**Supplementary Note: Sequential mutations in a minibinder against a *Cypionkella* PDZ domain-containing protein**

The target is a PDZ domain-containing protein from *Cypionkella* sp., and the sequence below may be one domain of it. PDZ domains commonly recognize the C-terminal tails of partner proteins.

Target sequence: MSLTEDQRGVMVMGVTPGSGAARSGLMVGDRIVAVENTQVNRINQLRAIISGAPPDTTVLIELERQGTPFLLALP

The binder covers a largely nonpolar strand surface on the target (T58, L60, F70, L71, L72, A73), flanked by the polar loop residues E36 and N37 and by the helix end at R23 and S24. The binder is an 86-residue minibinder.

Starting binder sequence: MDLDDIIDVDFEDLPPDLRAFFARHGVTRARRVRFREDGVRKTFYLVKRRGRPIVNLLLGPQPDGPPSAEAILDYSRRARRIFAAQ

Backbone model:
């Protein structure tokens, strides 16, 4: 998954076709607001939360898609 | 688009992992929305978390791809009205 960051936070720029993220509904243009209820503003924060999760943990991602809040449960 | 059902989720019937996930994130009520989009069955949830507004949830993975945004907006309005009224 390809990400960028700016003053608005972390944005999804690419999702590998066939990946777990793609099949779970992550899309280019999504703004990631929080992961596991921790607000994220930097890619390194996002990476740390995901890498620190126990194996086989379904991760909750809070995102905005075209201004609408949305939850994604990523296994 | 054809709605199949909107049901209240009985947390006692959930697989243990999903039940733990809902508990970990403070989900107190959930509705499952199932429908067909272009002949393909799609699912999403409306969830209420403690202290948070009702919000749409996609549980991954979705083998035939996620529901379109239009379908989620359409069916979530219907599901929210019933959900909020209870």
């Amino acid at each position: 998954m390809s990400l960028t960051e700016d003053q608005r936070g972390v944005m999804v720029m690419g999702v590998t076709p066939g990946s777990g993220a793609a099949r779970s509904g992550l899309m280019v243009g999504d703004r990631i607001v929080a992961v596991e209820n921790t607000q994220v503003n930097r890619i390194n924060q996002l990476r740390a939360i995901i890498s620190g999760a126990p194996p086989d943990t379904t991760v909750l991602i809070e995102l905005e898609r075209q201004g609408t809040p949305f939850l994604l449960a990523l296994p | 688009m054809d709605l199949d059902d909107i049901i209240d989720v009985d947390f006692e019937d959930l697989p243990p992992d999903l039940r733990a996930f809902f508990a970990r994130h403070g989900v107190t009520r959930a509705r499952r929305v199932r429908f067909r989009e272009d002949g393909v069955r799609k699912t999403f949830y409306l969830v209420k978390r403690r202290g948070r507004p009702i919000v749409n949830l996609l549980l991954g993975p979705q083998p035939d791809g996620p529901p379109s945004a239009e379908a989620i907006l359409d069916y979530s309005r219907r599901a929210r009205r019933i959900f909020a009224a209870q």

In the starting model, binder strand 4 (V55 to L58) lies along target residues P69 to A73, with backbone hydrogen bonds to L71 and A73. Binder helix 1 contributes F21, against T58, L60 and A73, and R24 and H25, which meet E36. All structures and outcomes here are computed; none has been measured in an assay. Each trial is compared with the running best, the most favorable design up to that point.

1. In the H25Y variant, the interaction with the target is predicted to be greatly weakened, and the starting design remains the running best. H25, on helix 1, hydrogen-bonds to target E36 and N37 and rests against L60. Y25 keeps the E36 bond and the L60 contact but only touches N37. The lost N37 bond may contribute, as may the loss of a backbone bond between G60 and target A73.

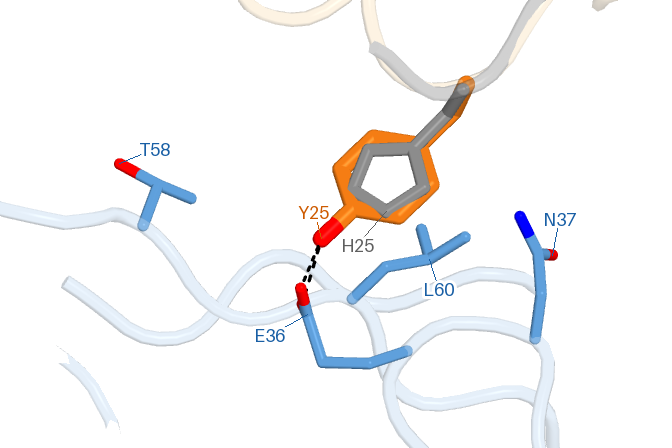
Close-up of H25Y, with the old side chain in gray, the new one in orange and target residues E36, N37, T58 and L60 in blue. These views use one predicted model apiece and draw its polar contacts as dashes; the text goes by what most predictions agree on, which may be fewer bonds.

2. When R31V is applied, binding to the target should strengthen, and the variant becomes the running best. Position 31 lies on binder strand 2 and makes no lasting target contact with either side chain. Elsewhere, P61 gains contact with target R23 while R49 loses its hydrogen bond to N37. These contacts do not explain the gain.

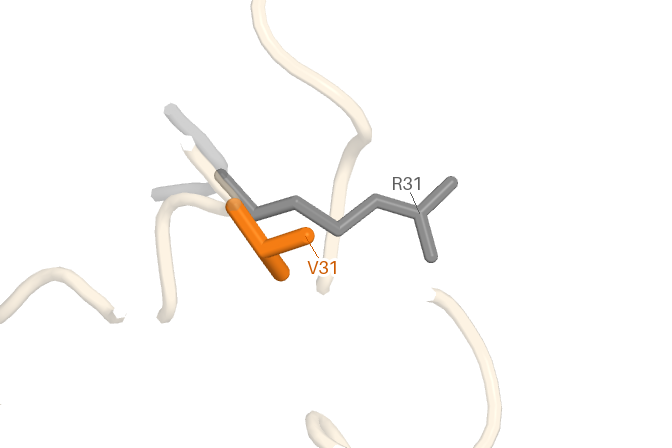
Close-up of R31V, where no target residue is close enough to be drawn.

3. In the presence of F21L/L58P, predicted binding to the target appears severely diminished, and the running best is kept. L21 still meets target T58 and L60 but no longer A73. P58 retains only L72, losing F70 and the backbone bonds to L71 and A73. Proline suits strand pairing poorly, a likely factor, but the two mutations are not separated here.

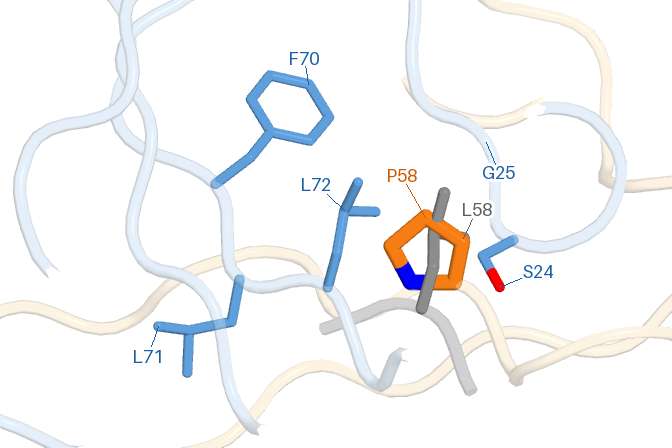
Close-up of L58P, with target residues S24, G25, F70, L71 and L72.

4. For this binder, P66N is predicted to be binding-neutral, and the running best is unchanged. P66, in a loop, leans on target R23 and G25. N66 gives up both contacts, and its side chain hydrogen-bonds to the backbone of A22 instead. That polar bond may compensate for the lost contact.

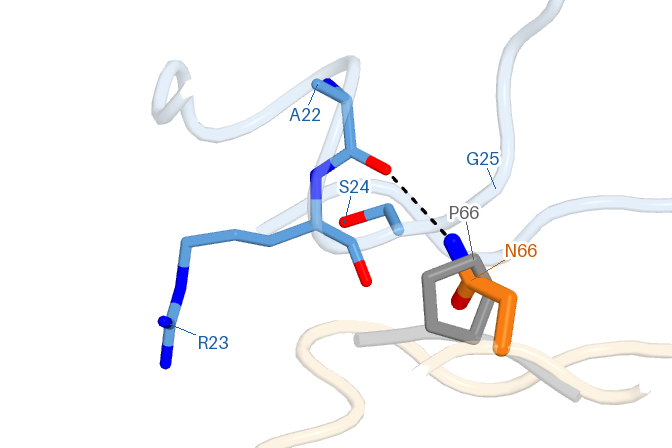
Close-up of P66N, with target residues A22, R23, S24 and G25.

5. H25R/P66T within the binding region of the binder is predicted to disfavor binding to the target, and the running best stands. R25 forms a salt bridge with target E36 and a hydrogen bond to the backbone of T58, but loses H25's bond to N37. R24 loses the same two interactions that R25 gains, so the new arginine probably displaces its neighbor rather than adding to it. T66 makes only slight contact with G25, and its share of the loss is unknown.

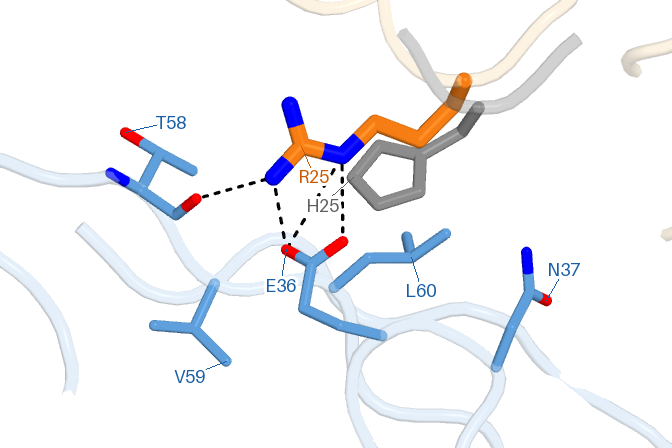
Close-up of H25R, with target residues E36, N37, T58, V59 and L60.

6. In the R24F variant, the interaction with the target is predicted to be weakened, and the running best is retained. R24, on helix 1, pairs its positive charge with target E36 and hydrogen-bonds to the backbone of T58. F24 merely grazes E36. Phenylalanine has no charge to offer this acidic residue, which probably accounts for the loss.

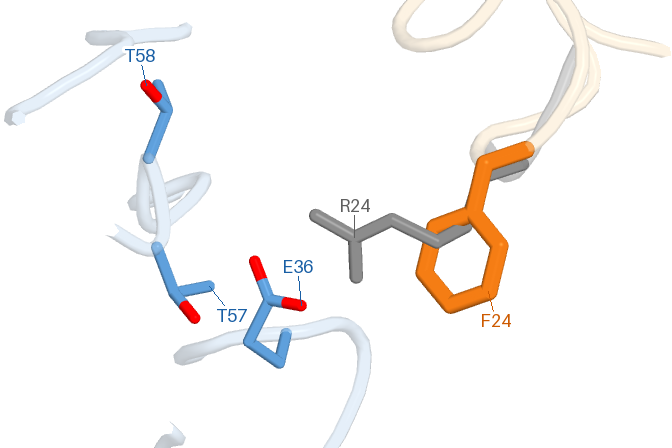
Close-up of R24F, with target residues E36, T57 and T58.

7. When A69W is applied, binding to the target should strengthen greatly, and the variant becomes the running best. A69, on helix 2, makes no lasting target contact. W69 covers R65, T68 and F70 and hydrogen-bonds to Q66. The large aromatic side chain probably fills space that alanine leaves open, and the gain comes despite P61 and P66 losing contact with R23.

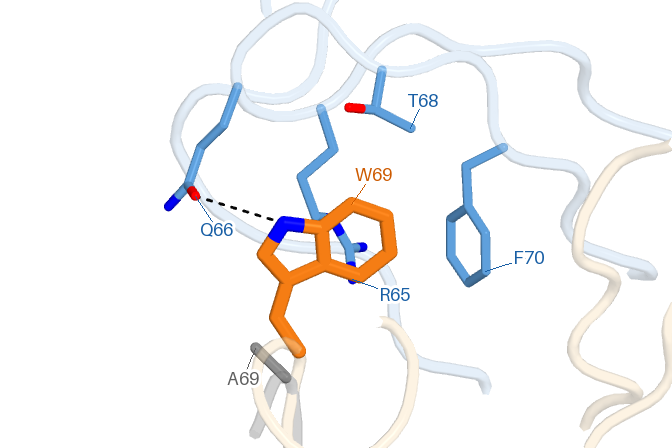
Close-up of A69W, with target residues R65, Q66, T68 and F70.

8. In the presence of T28V/L59F, predicted binding to the target appears enhanced, and the double variant becomes the running best. Position 28, on strand 2, has no lasting target contact before or after. On strand 4, L59 makes slight contact with target A73, whereas F59 sits firmly against it. The larger nonpolar side chain may help, but the two contributions cannot be told apart.

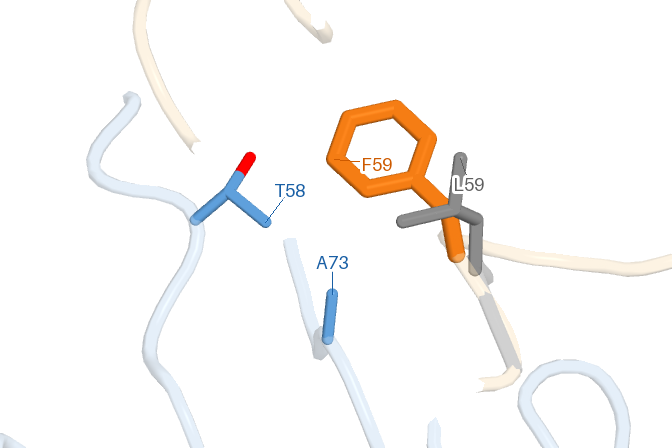
Close-up of L59F, with target residues T58 and A73.

9. For this binder, R52N is predicted to be binding-neutral, and the running best is unchanged. R52, in a loop, forms a salt bridge with target E62, and N52 makes no lasting contact. In the running best, R49 also pairs with E62, which may be why the loss costs so little.

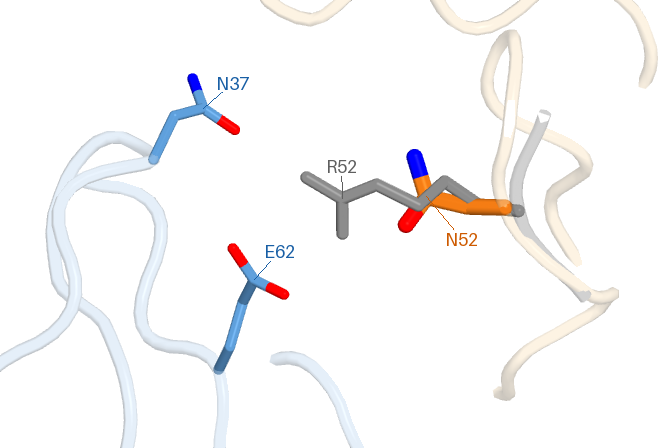
Close-up of R52N, with target residues N37 and E62.

10. L58F within the binding region of the binder is predicted to disfavor binding to the target, and the running best stands. L58 contacts target F70 and L72. F58 keeps L72 and the backbone bonds to L71 and A73 but exchanges F70 for S24, while Q62 loses its backbone bond to R23. The bulkier ring probably fits less well here.

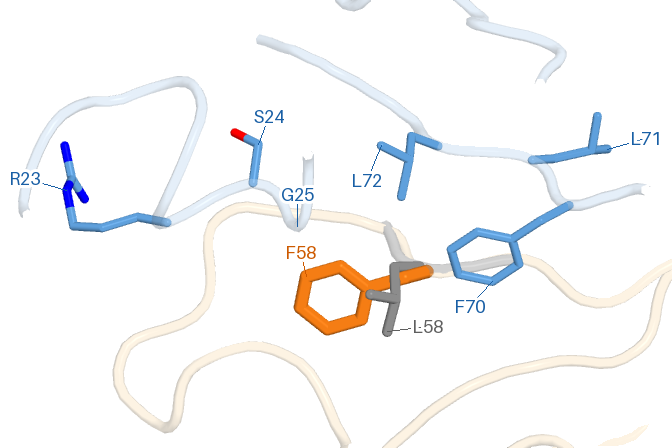
Close-up of L58F, with target residues R23, S24, G25, F70, L71 and L72.

11. In the F21Q/W69E variant, the interaction with the target is predicted to be greatly weakened, and the running best is retained. Q21 hydrogen-bonds to target E36 and T58 but loses L60 and A73. E69 forms a salt bridge with R65 and touches M27, giving up T68, F70 and Q66. Polar bonds seem a poor exchange for nonpolar contact, though the pair does not show which change costs more.

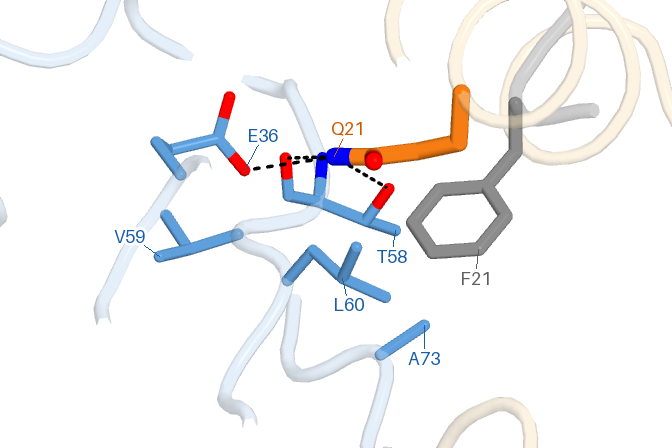
Close-up of F21Q, with target residues E36, T58, V59, L60 and A73.

12. When Q62L is applied, binding to the target should persist unchanged, and the running best is kept. Q62, in a loop, is held to target R23 by a backbone hydrogen bond, which L62 preserves. The leucine side chain adds contact with R23 and S24, while P61 loses its contact with R23. The gain and the loss may offset each other.

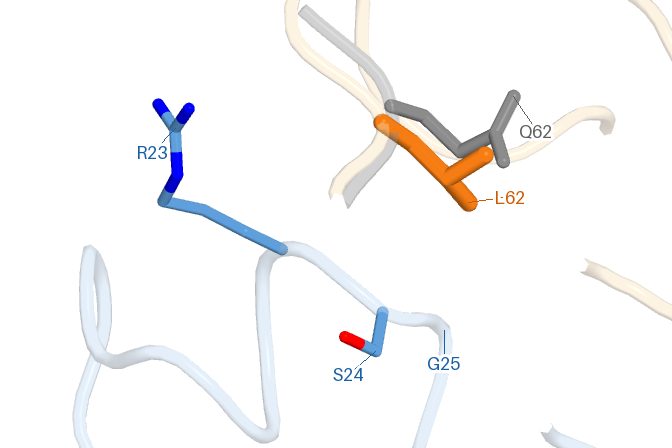
Close-up of Q62L, with target residues R23, S24 and G25.

13. In the presence of F21N/R49Q, predicted binding to the target appears severely diminished, and the running best is unchanged. N21 replaces the contacts with target T58, L60 and A73 with a single hydrogen bond to the backbone of T58. Q49 loses the salt bridge to E62 and most of the contact with L71. Both a nonpolar anchor and a charge are lost, so neither can be blamed alone.

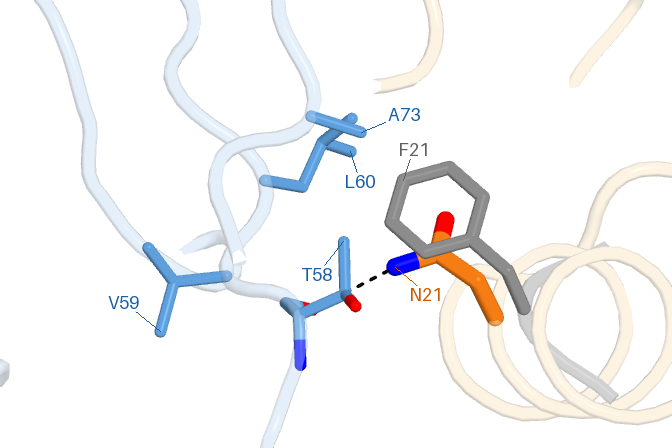
Close-up of F21N, with target residues T58, V59, L60 and A73.

14. For this binder, P61A is predicted to be binding-neutral, and the running best stays in place. P61, in a loop, rests on target R23 and P75. The smaller A61 only brushes R23, S24 and P75, but Q62 gains contact with R23, which may make up for part of the loss.

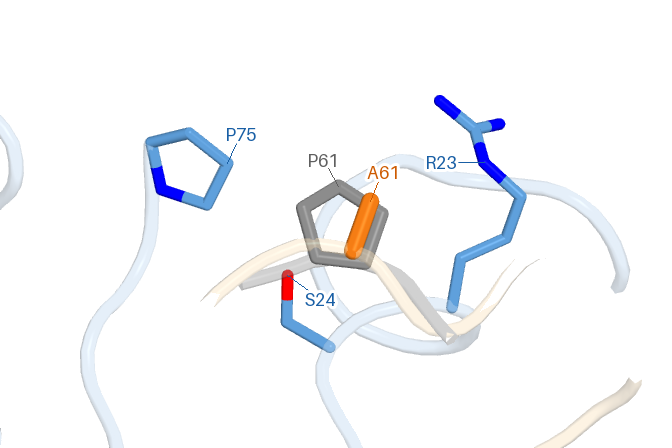
Close-up of P61A, with target residues R23, S24 and P75.

15. W69D within the binding region of the binder is predicted to disfavor binding to the target, and the running best stands. D69 forms a salt bridge with target R65 but loses W69's contacts with T68 and F70 and its bond to Q66. One charge pair probably does not replace the broad aromatic contact.

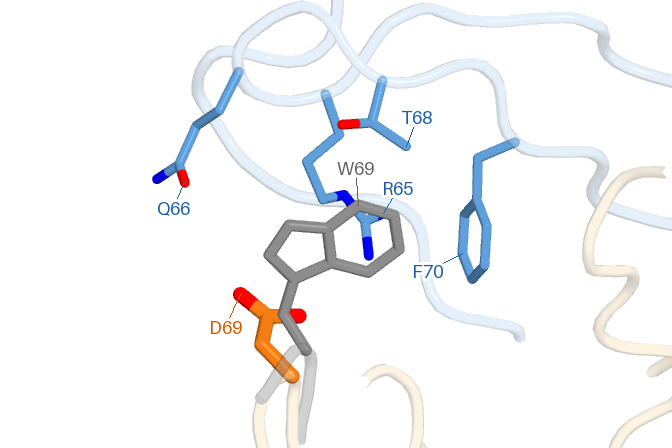
Close-up of W69D, with target residues R65, Q66, T68 and F70.

16. In the R49E variant, the interaction with the target is predicted to be weakened, and the running best is retained. R49, on strand 3, pairs with target E62 and lies against L71. E49 keeps neither contact, and P61 also moves off R23. A negative side chain near the negative E62 is probably unfavorable.

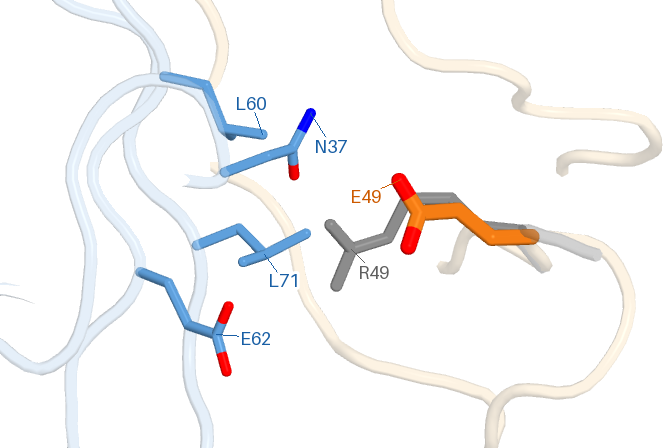
Close-up of R49E, with target residues N37, L60, E62 and L71.

The overall best is therefore the design from trial 8, which carries R31V, A69W and T28V/L59F. It is predicted to bind far better than the starting design, and its modelled interface is confident.

Final binder sequence: MDLDDIIDVDFEDLPPDLRAFFARHGVVRAVRVRFREDGVRKTFYLVKRRGRPIVNLLFGPQPDGPPSWEAILDYSRRARRIFAAQ

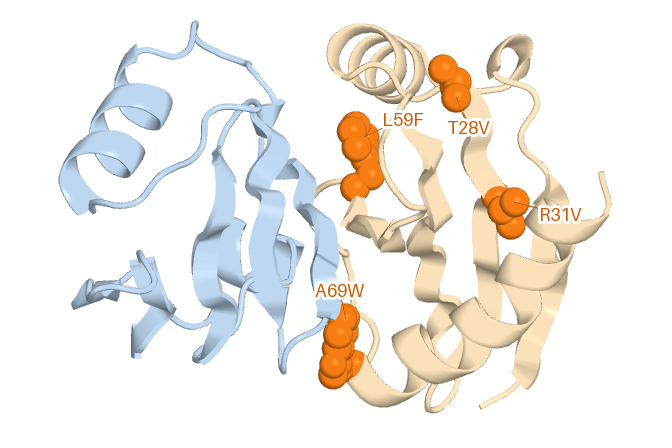
The whole final complex, with the target in pale blue, the binder in pale orange and the side chains that differ from the start as orange spheres.

Taken together, the predictions favor a binder that covers the target's nonpolar strand surface and pairs charges at its edges. Position 69 favors a large aromatic: tryptophan reaches R65, Q66, T68 and F70, and aspartate alone is worse despite its salt bridge to R65. Position 58 favors leucine against F70 and L72; phenylalanine alone is worse, and proline fails alongside F21L. Position 21 appears to need phenylalanine against T58, L60 and A73, although every replacement there came with a second mutation. Arginine suits position 24, facing E36, and position 49, facing E62, where a negative charge should be avoided. Histidine is the best residue tried at position 25, where tyrosine alone is much worse and arginine was tested only with P66T. Phenylalanine at position 59 may help against A73, but it arrived with T28V. The benefit of R31V remains unexplained by contacts. Loop positions 52, 61, 62 and 66 tolerate the single changes tried, so they offer freedom rather than anchoring.